# Designing a nanobody against the metalloprotease JAMM1

The target is the desampylating metalloprotease JAMM1: MLELGRAAYDAVLDHARADAPREACGALLGYCEDDRVLVEAVRRVPNVADAPRLTYELDPETTLSVFDEAEATGREVVGFYHSHPAGPAQMSDTDREEASWPGYVYVLASLAARPALLDAWTWTGERFEREAVVLRED

The starting nanobody, numbered sequentially like the target, is: QVQLVESGGGLVQPGGSLRLSCVASGFTFRYYAINWFRQAPGKEREFVAGVVLIYNRTYYADSVKGRFTVSRDDAKNTVYLQMNSLKPEDTGVYYCKRSGPSGSDHLWGQGTQVTVSS

In silico complex, binder last:
């Protein structure tokens, strides 16, 4: 189960809208418990993919800086997000091939959905398993 | 130079043990996952076990859970796969793979052969 506040939820969608038609991406900061991932903050990371309208690649230097920030503020990076500005609200075959951190949550922001929404999955090392998204009041 | 080198494979009897090593060089080790895969002859490569190094989160395929253990030595930039209670079904080439949070950071080692046979 993924839990996040309204501010974090909106920040992901705002980033996705700002970068469309390019895929936006970034990191989720907070805490991980046995069956719960608690998101406290969101950090944008530049998409450095060669074809950014079709896929995403987190900028390595910015990603390392986000890990350093999380550590310095007593948080963890608990997951990652990216957007589909026009594509379906599901993980693609490319997304499955690119996911590589077992136990991490991957959030998808879908702008073509009505209304626009976030979905979440946990990568098991071999497949995505759907996660419930719980929106909490800040 | 960015590379992964596996070692420690060999021939072992059923019920035996081996320890595989994956030595990484040329990158900041702690910000990646190191995953072990294996490939038996005529079969597809399959996930075995892995570790997300920064948080020491380990994961195991069901077929090896309780028998295999992932560990690391950060001073040597090395991840280990301790394989106990080996079975003939564990026979294959074992690969380590470095993975970032997105697919652009993938790197495969060359593999090490494990053979479990009477």
């Amino acid at each position: 189960m993924l839990e996040l506040g309204r501010a974090a939820y909106d920040a992901v969608l705002d980033h996705a809208r700002a970068d469309a038609p390019r895929e936006a991406c970034g990191a989720l900061l907070g805490y991980c418990e046995d069956d719960r991932v608690l998101v406290e903050a969101v950090r944008r990371v530049p998409n450095v993919a060669d074809a950014p309208r079709l896929t995403y690649e987190l900028d390595p230097e910015t990603t390392l800086s986000v890990f350093d920030e999380a550590e310095a503020t007593g948080r963890e990076v608990v997951g990652f997000y990216h957007s589909h500005p026009a594509g379906p609200a599901q993980m693609s075959d490319t997304d499955r091939e690119e996911a590589s951190w077992p136990g991490y949550v991957y959030v998808l922001a879908s702008l073509a959905a009505r209304p626009a929404l976030l979905d979440a999955w946990t990568w098991t090392g071999e497949r995505f398993e759907r996660e419930a998204v719980v929106l909490r009041e800040d | 130079q960015v590379q992964l080198v596996e070692s420690g494979g060999g021939l072992v009897q059923p019920g035996g043990s081996l320890r595989l090593s994956c030595v990484a060089s040329g990158f900041t080790f702690r910000y990646y996952a190191i995953n072990w895969f294996r490939q038996a002859p005529g079969k597809e490569r399959e996930f075995v076990a892995g570790v997300v190094l920064i948080y020491n989160r380990t994961y195991y395929a069901d077929s090896v859970k309780g028998r295999f253990t992932v560990s690391r030595d950060d001073a040597k930039n090395t991840v280990y796969l301790q394989m106990n209670s080996l079975k003939p079904e564990d026979t294959g080439v074992y690969y380590c793979k470095r993975s970032g949070p997105s697919g652009s950071d993938h790197l495969w080692g060359q593999g090490t052969q494990v053979t479990v046979s009477s």

All structures and binding outcomes here are computed predictions, not experimental measurements.

## Round 1

What do the binder replacements Y31W and R57Y do to target engagement?

Prediction: Probably much weaker engagement. In the template (the best design so far), binder Y31 lies against target L64 and F67 and hydrogen-bonds to D68, while binder R57 touches target C32 and forms a salt bridge with E76. The variant cannot be placed reliably, so its contacts are unknown. The template stands.

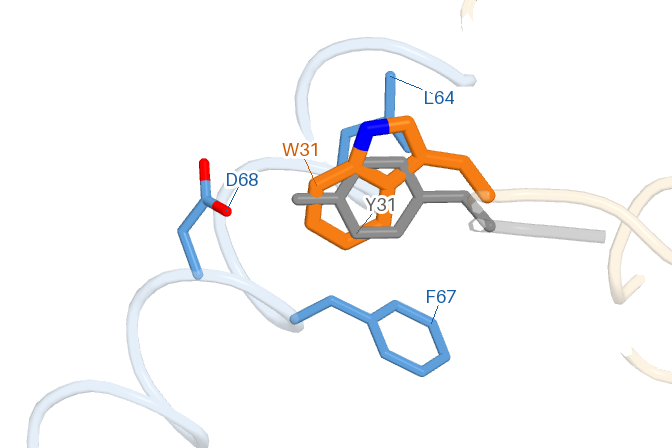
Y31W beside target L64, F67 and D68, with the old side chain gray, the new one orange and the target blue. These views use one predicted model apiece and draw its polar contacts as dashes; the text goes by what most predictions agree on, which may be fewer bonds.

## Round 2

If you tried Y31L, Y59K and K97H in the binder, what would you anticipate for binding?

Prediction: A decline. Leucine cannot make Y31's hydrogen bond, and lysine replaces the ring resting on target P102 and G103. Binder K97 only grazes target S100. With no dependable pose, the cause stays open, and the template is kept.

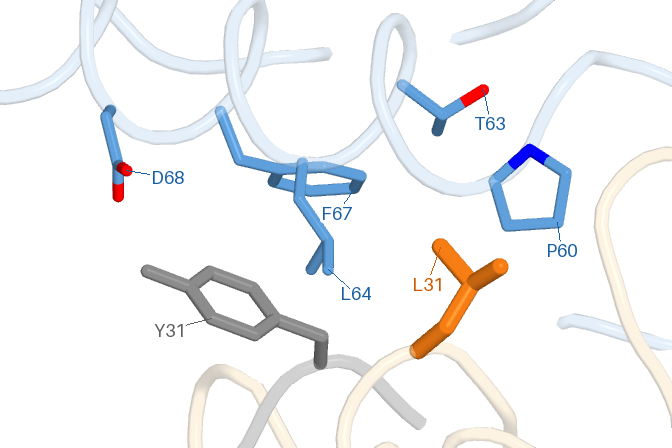
Y31L near target P60, T63, L64, F67 and D68.

## Round 3

Are N35S, V52I and S102F together likely to strengthen binding?

Prediction: No, they are probably neutral. Binder F102 trades serine's contact with target Y56 for a largely nonpolar patch of L58, P60, T63, L64 and F80. However, binder S35 lacks asparagine's hydrogen bond to the target S100 backbone, and I52 touches target W101 but not Y104, where valine reaches both. Gains and losses may cancel. None is carried forward.

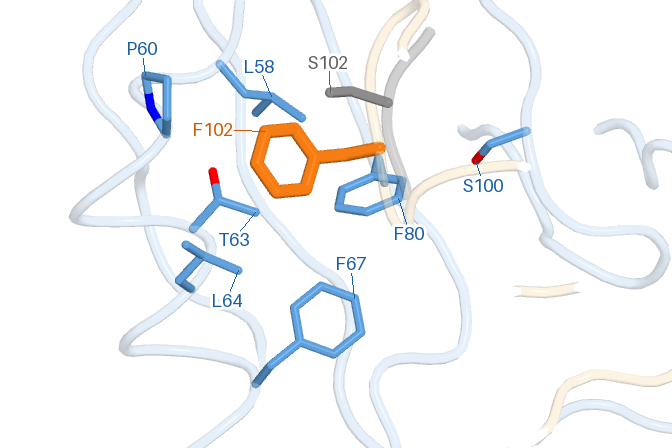
S102F near target L58, P60, T63, L64 and F80, with the old binder laid onto the new pose.

## Round 4

How does R57Q alone affect target engagement?

Prediction: Probably no change. Binder position 57 gives up target C32 and the E76 salt bridge, but glutamine leans on target Y104 and hydrogen-bonds to it. That may compensate, suggesting that a positive charge is not essential here. The template retains arginine.

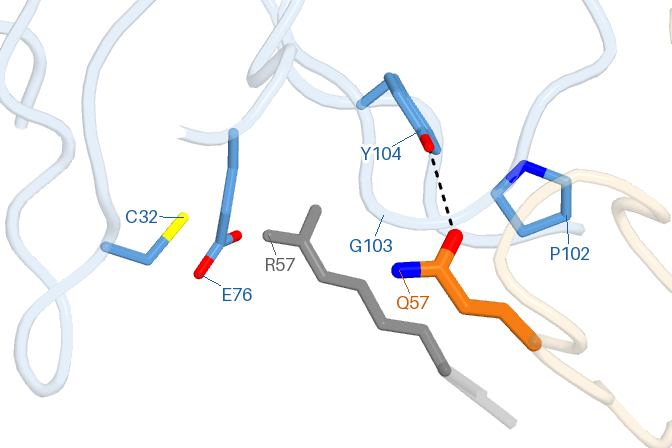
R57Q among target C32, E76, P102, G103 and Y104.

## Round 5

What outcome would you expect from G100D?

Prediction: An improvement. Glycine and aspartate make the same backbone hydrogen bond to target W101, so the contacts do not explain the gain. Replacing a flexible glycine might steady the binder's CDR3 loop. D100 joins the template.

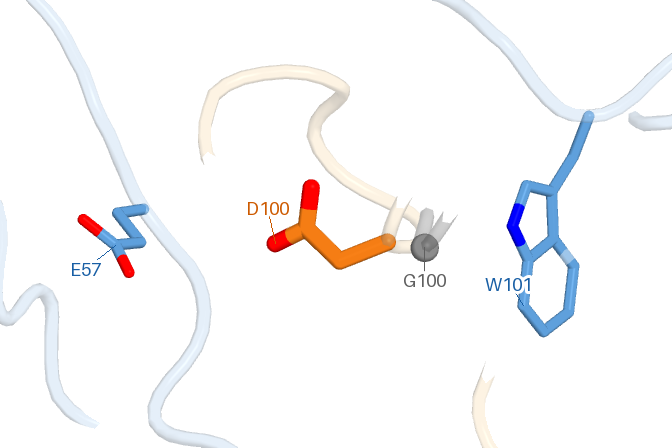
G100D near target E57 and W101.

## Round 6

Is Y59V likely to strengthen binding?

Prediction: Yes, likely. Binder Y59 covers target P102, G103 and T124, whereas valine keeps only P102. Meanwhile, binder R57 gains a hydrogen bond to the target G103 backbone and binder K97 meets target A99, though other contacts lapse. The smaller side chain may let its neighbours settle differently. V59 is carried forward.

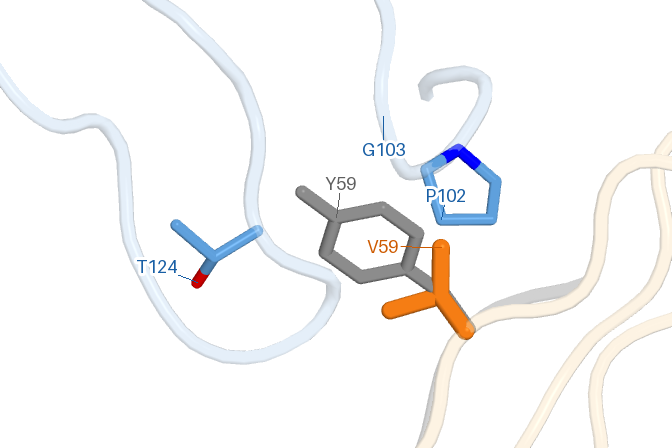
Y59V beside target P102, G103 and T124.

## Round 7

Predict the consequence of R57F, P101M and S104F for target engagement.

Prediction: Probably much weaker engagement. Binder F57 loses arginine's bonds to target E76 and G103 and merely brushes Y104. Binder M101 adds target L58, T63 and F67 but drops a backbone hydrogen bond to Y106. Binder F104 sits against acidic target E57 and E98, poor partners for a nonpolar ring. Any of these could contribute, as could losing proline's rigidity. The template stands.

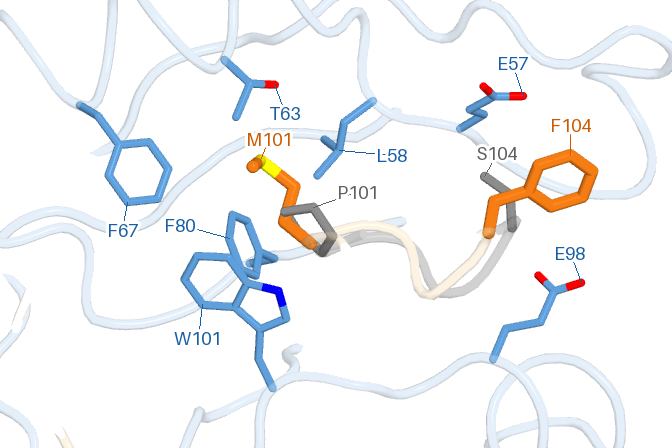
P101M and S104F among target E57, L58, T63, F67, F80, E98 and W101.

## Round 8

If you combined V52I, V59Y and S99D, what would you anticipate?

Prediction: An improvement. The pose moves, with binder I52 resting on target W101 and P102 and the restored Y59 regaining target G103. Binder D99 keeps the backbone hydrogen bond to target W101 but leaves A99. Binder Y31 now meets target F67 and hydrogen-bonds to D68 and E71, which may account for the gain. All three enter the template, though none can be credited separately.

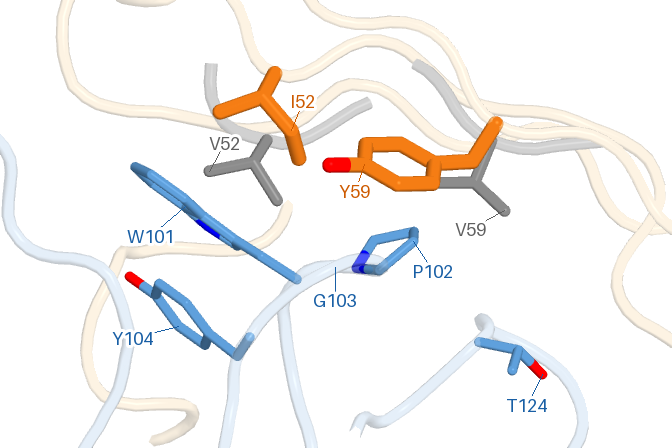
V52I and V59Y beside target W101, P102, G103, Y104 and T124.

## Round 9

Are R30K and Y31L likely to strengthen binding?

Prediction: No, they probably weaken it greatly. Binder K30 remains positive but loses arginine's salt bridge to target E71. Binder L31 touches target P60 and L64, giving up F67 and the hydrogen bonds to D68 and E71. The binder repositions, and its framework F47 leaves target P102, G125 and E126. Losing the polar links to this helix plausibly loosens the whole fit. Neither is kept.

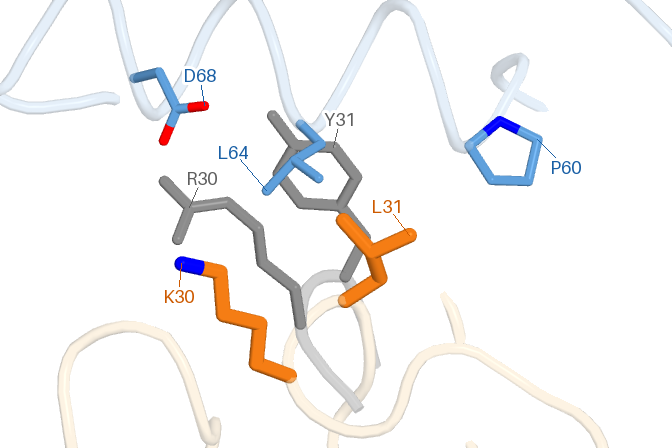
Y31L and R30K near target P60, L64 and D68, with the old binder laid onto the new pose.

## Round 10

What does Y31Q alone do to target engagement?

Prediction: Probably weaker engagement. Glutamine can hydrogen-bond, yet it only skims target P60, L64 and W101, reproducing none of tyrosine's bonds to D68 and E71. The helix seems to suit a ring that covers target L64 and F67 while holding a hydroxyl toward the acids. Y31 stays in the template.

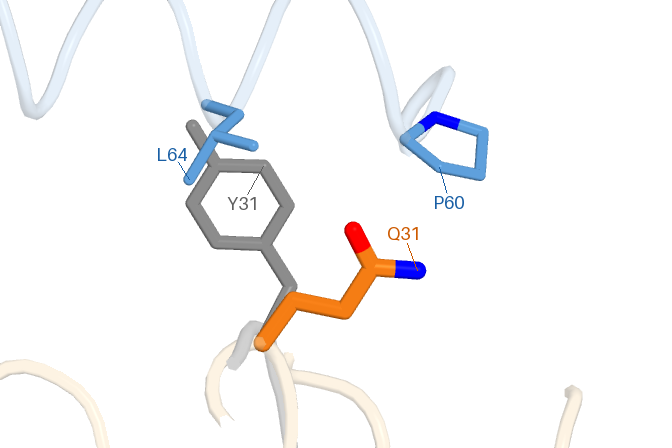
Y31Q near target P60 and L64, with the old binder laid onto the new pose.

## Round 11

What would you expect for binding from Y32P with D100E?

Prediction: A decline. Binder position 32 has only a glancing contact with target W101 either way, and E100 preserves the backbone hydrogen bond to it. These contacts explain little. Elsewhere, binder I54 leaves target W101 for F67 and binder Y31 loses target E71, so altered loop shapes are a possible cause. The template is unchanged.

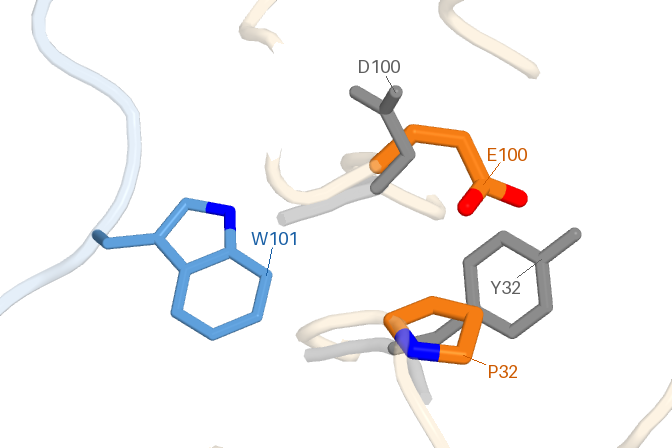
D100E and Y32P near target W101.

## Round 12

Is the combination of Y59Q, D100A and G103L likely to strengthen binding?

Prediction: No, it probably weakens it greatly. Binder Q59 keeps target P102 but loses G103, and binder A100 moves its backbone hydrogen bond from target W101 to S100. Binder L103 adds bulk near acidic target E57 and E98 while hardly contacting them. The pose changes, perhaps because CDR3 is reshaped, but no single replacement can be blamed. All are dropped.

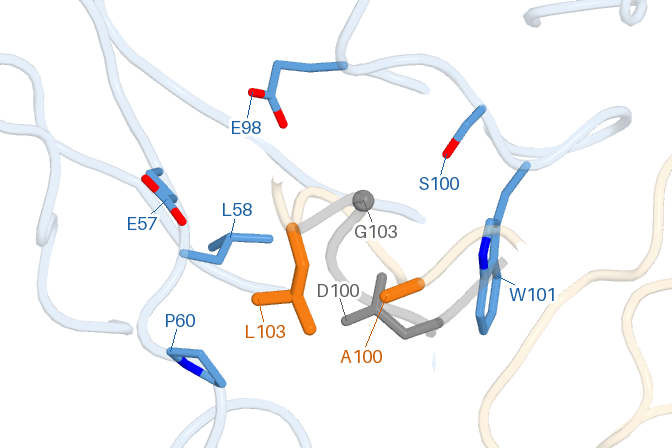
G103L and D100A near target E57, E98, S100 and W101.

## Round 13

Predict how Y55N and S102Q affect target engagement.

Prediction: Probably weaker engagement. Binder Y55 lies against target F67 and E76 and hydrogen-bonds to the V77 backbone; the shorter asparagine bonds to target Y104 instead. Binder Q102 swaps target L58 and T63 for Y56 and E57. In the resulting pose, binder R30 and Y31 lose their bonds to target E71 and D68, suggesting a poorer hold on the helix. The template stands.

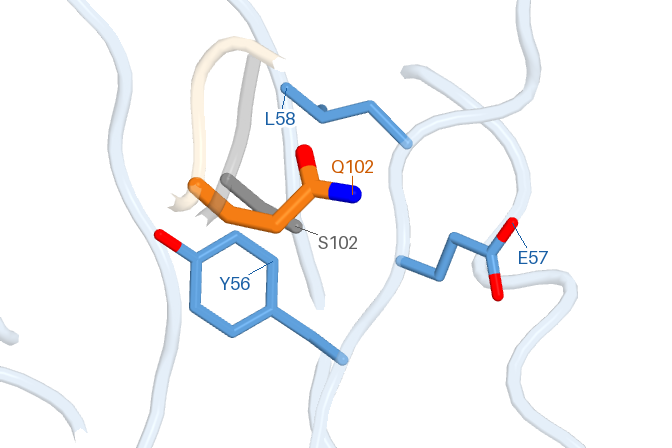
S102Q near target Y56, E57 and L58, with the old binder laid onto the new pose.

## Round 14

If you tried F29S and S102F, what outcome would you anticipate?

Prediction: An improvement. Binder position 29 makes no lasting target contact before or after. Binder F102 keeps serine's contacts with target L58 and T63 and adds P60, a surface suited to a nonpolar ring. That is a plausible source of the gain, but F29S could act indirectly, and the combination containing S102F in round 3 is predicted to be neutral. Both join the template.

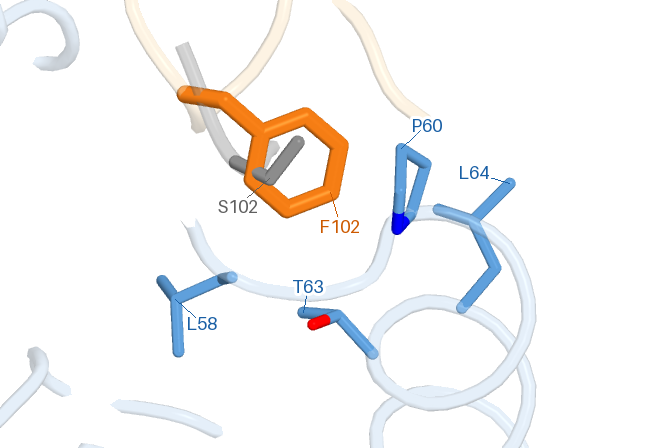
S102F beside target L58, P60, T63 and L64.

## Round 15

Are Y31L and R57S likely to strengthen binding?

Prediction: No, they probably weaken it. Binder L31 retains target F67 but loses L64 and the D68 hydrogen bond. Binder S57 surrenders target C32 and E76 and, unlike glutamine in round 4, finds no substitute partner. Both replacements remove polar links, and either could matter. Neither is adopted.

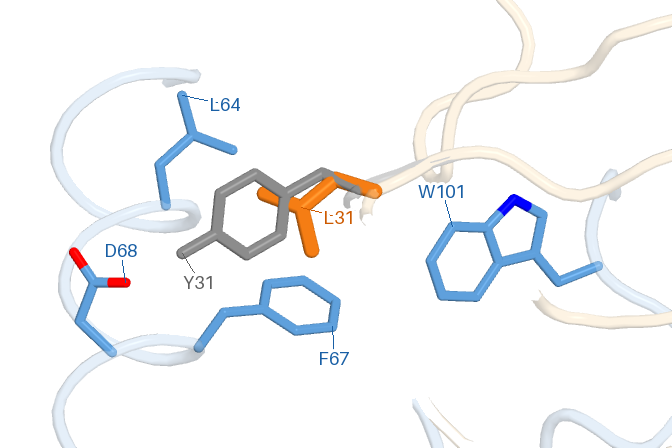
Y31L near target L64, F67, D68 and W101.

## Round 16

What is the consequence of A33L for target engagement?

Prediction: Probably much weaker engagement. Leucine touches target W101 just as alanine does, but binder I52 and I54 lose contact with that tryptophan, and binder D99 loses its backbone hydrogen bond to it. The larger side chain apparently crowds W101 out of its snug seat. The template keeps A33.

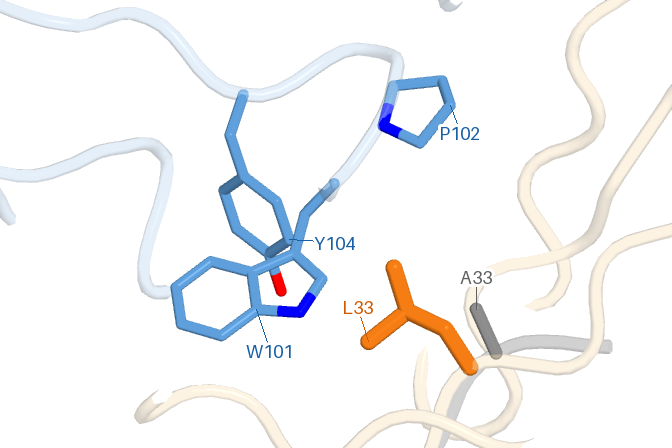
A33L beside target W101, P102 and Y104.

## Round 17

What would you anticipate from A33N, D99S and F102S together?

Prediction: A decline. Binder N33 still meets target W101 and adds a hydrogen bond to the S100 backbone, yet binder I54 again loses W101, as does the backbone hydrogen bond from position 99. Binder S102 reaches the same target L58, P60 and T63 as phenylalanine, presumably covering less surface. Crowding at position 33 is plausible, though not isolated here. The template stands.

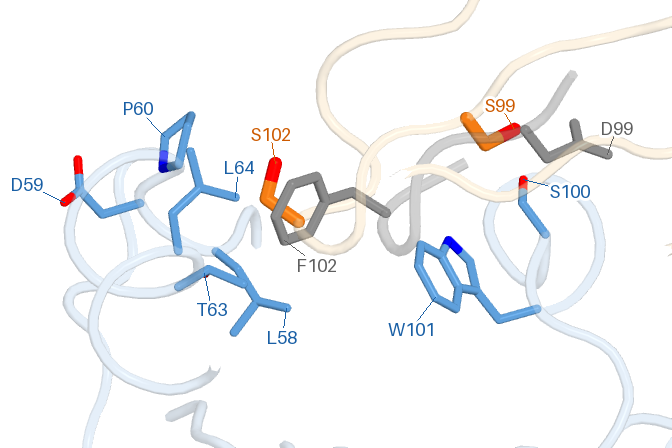
F102S and D99S near target L58, P60, T63, S100 and W101.

## Round 18

Is I52V likely to strengthen binding?

Prediction: No, it probably weakens it. Binder I52 spans target W101 and Y104, while valine, one carbon smaller, reaches only W101. Binder F102 also loses target L58. In this template, isoleucine appears to fill the space between the aromatic rings better, and it stays.

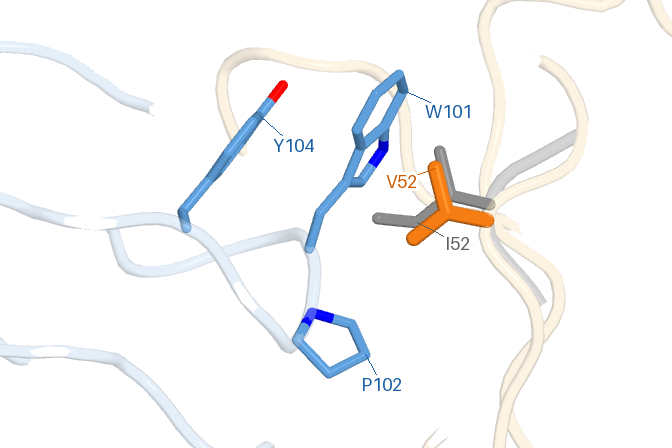
I52V beside target W101, P102 and Y104.

## What the target wants

The best design is the template from round 14, carrying F29S, V52I, S99D, G100D and S102F. It is predicted to bind far better than the starting nanobody, with a confidently modelled interface.

Its sequence is: QVQLVESGGGLVQPGGSLRLSCVASGFTSRYYAINWFRQAPGKEREFVAGVILIYNRTYYADSVKGRFTVSRDDAKNTVYLQMNSLKPEDTGVYYCKRDDPFGSDHLWGQGTQVTVSS

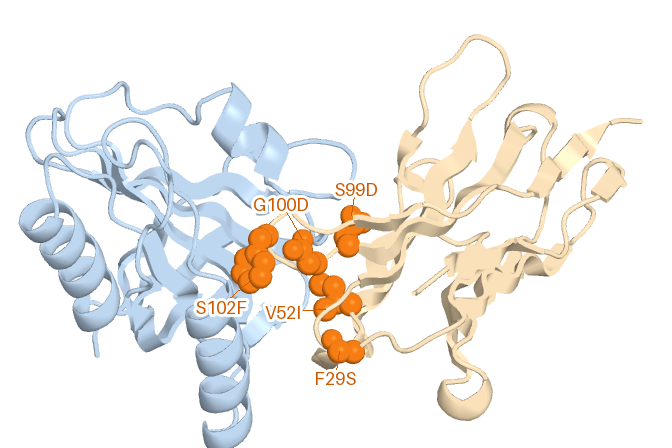
The final complex, with the target pale blue, the binder pale orange and side chains that differ from the start as orange spheres.

The predictions favor a close fit around target W101: a small alanine at binder position 33, isoleucine at 52, and backbone hydrogen bonds from 99 and 100. Aspartate is favored over glycine at 100, for reasons the contacts leave unclear. Binder I54 and P101 complete this seat.

Along the target's L64 to E71 helix, they favor tyrosine at binder position 31, pairing a ring with a hydroxyl. Binder R30 supplies salt bridges to target D68 and E71, Y55 links target F67 to the V77 backbone, and F102 covers target L58, P60 and T63, although none of these three is tested alone. Binder position 57 accepts arginine or glutamine, both long and polar, and 59 accepts tyrosine or valine against target P102, depending on its neighbours.

The predictions argue against enlarging A33, replacing Y31 or shortening I52. They also disfavor, less conclusively, the combinations that put aromatic residues at binder position 57 or nonpolar bulk at 103 and 104, beside the target's acidic E57 and E98.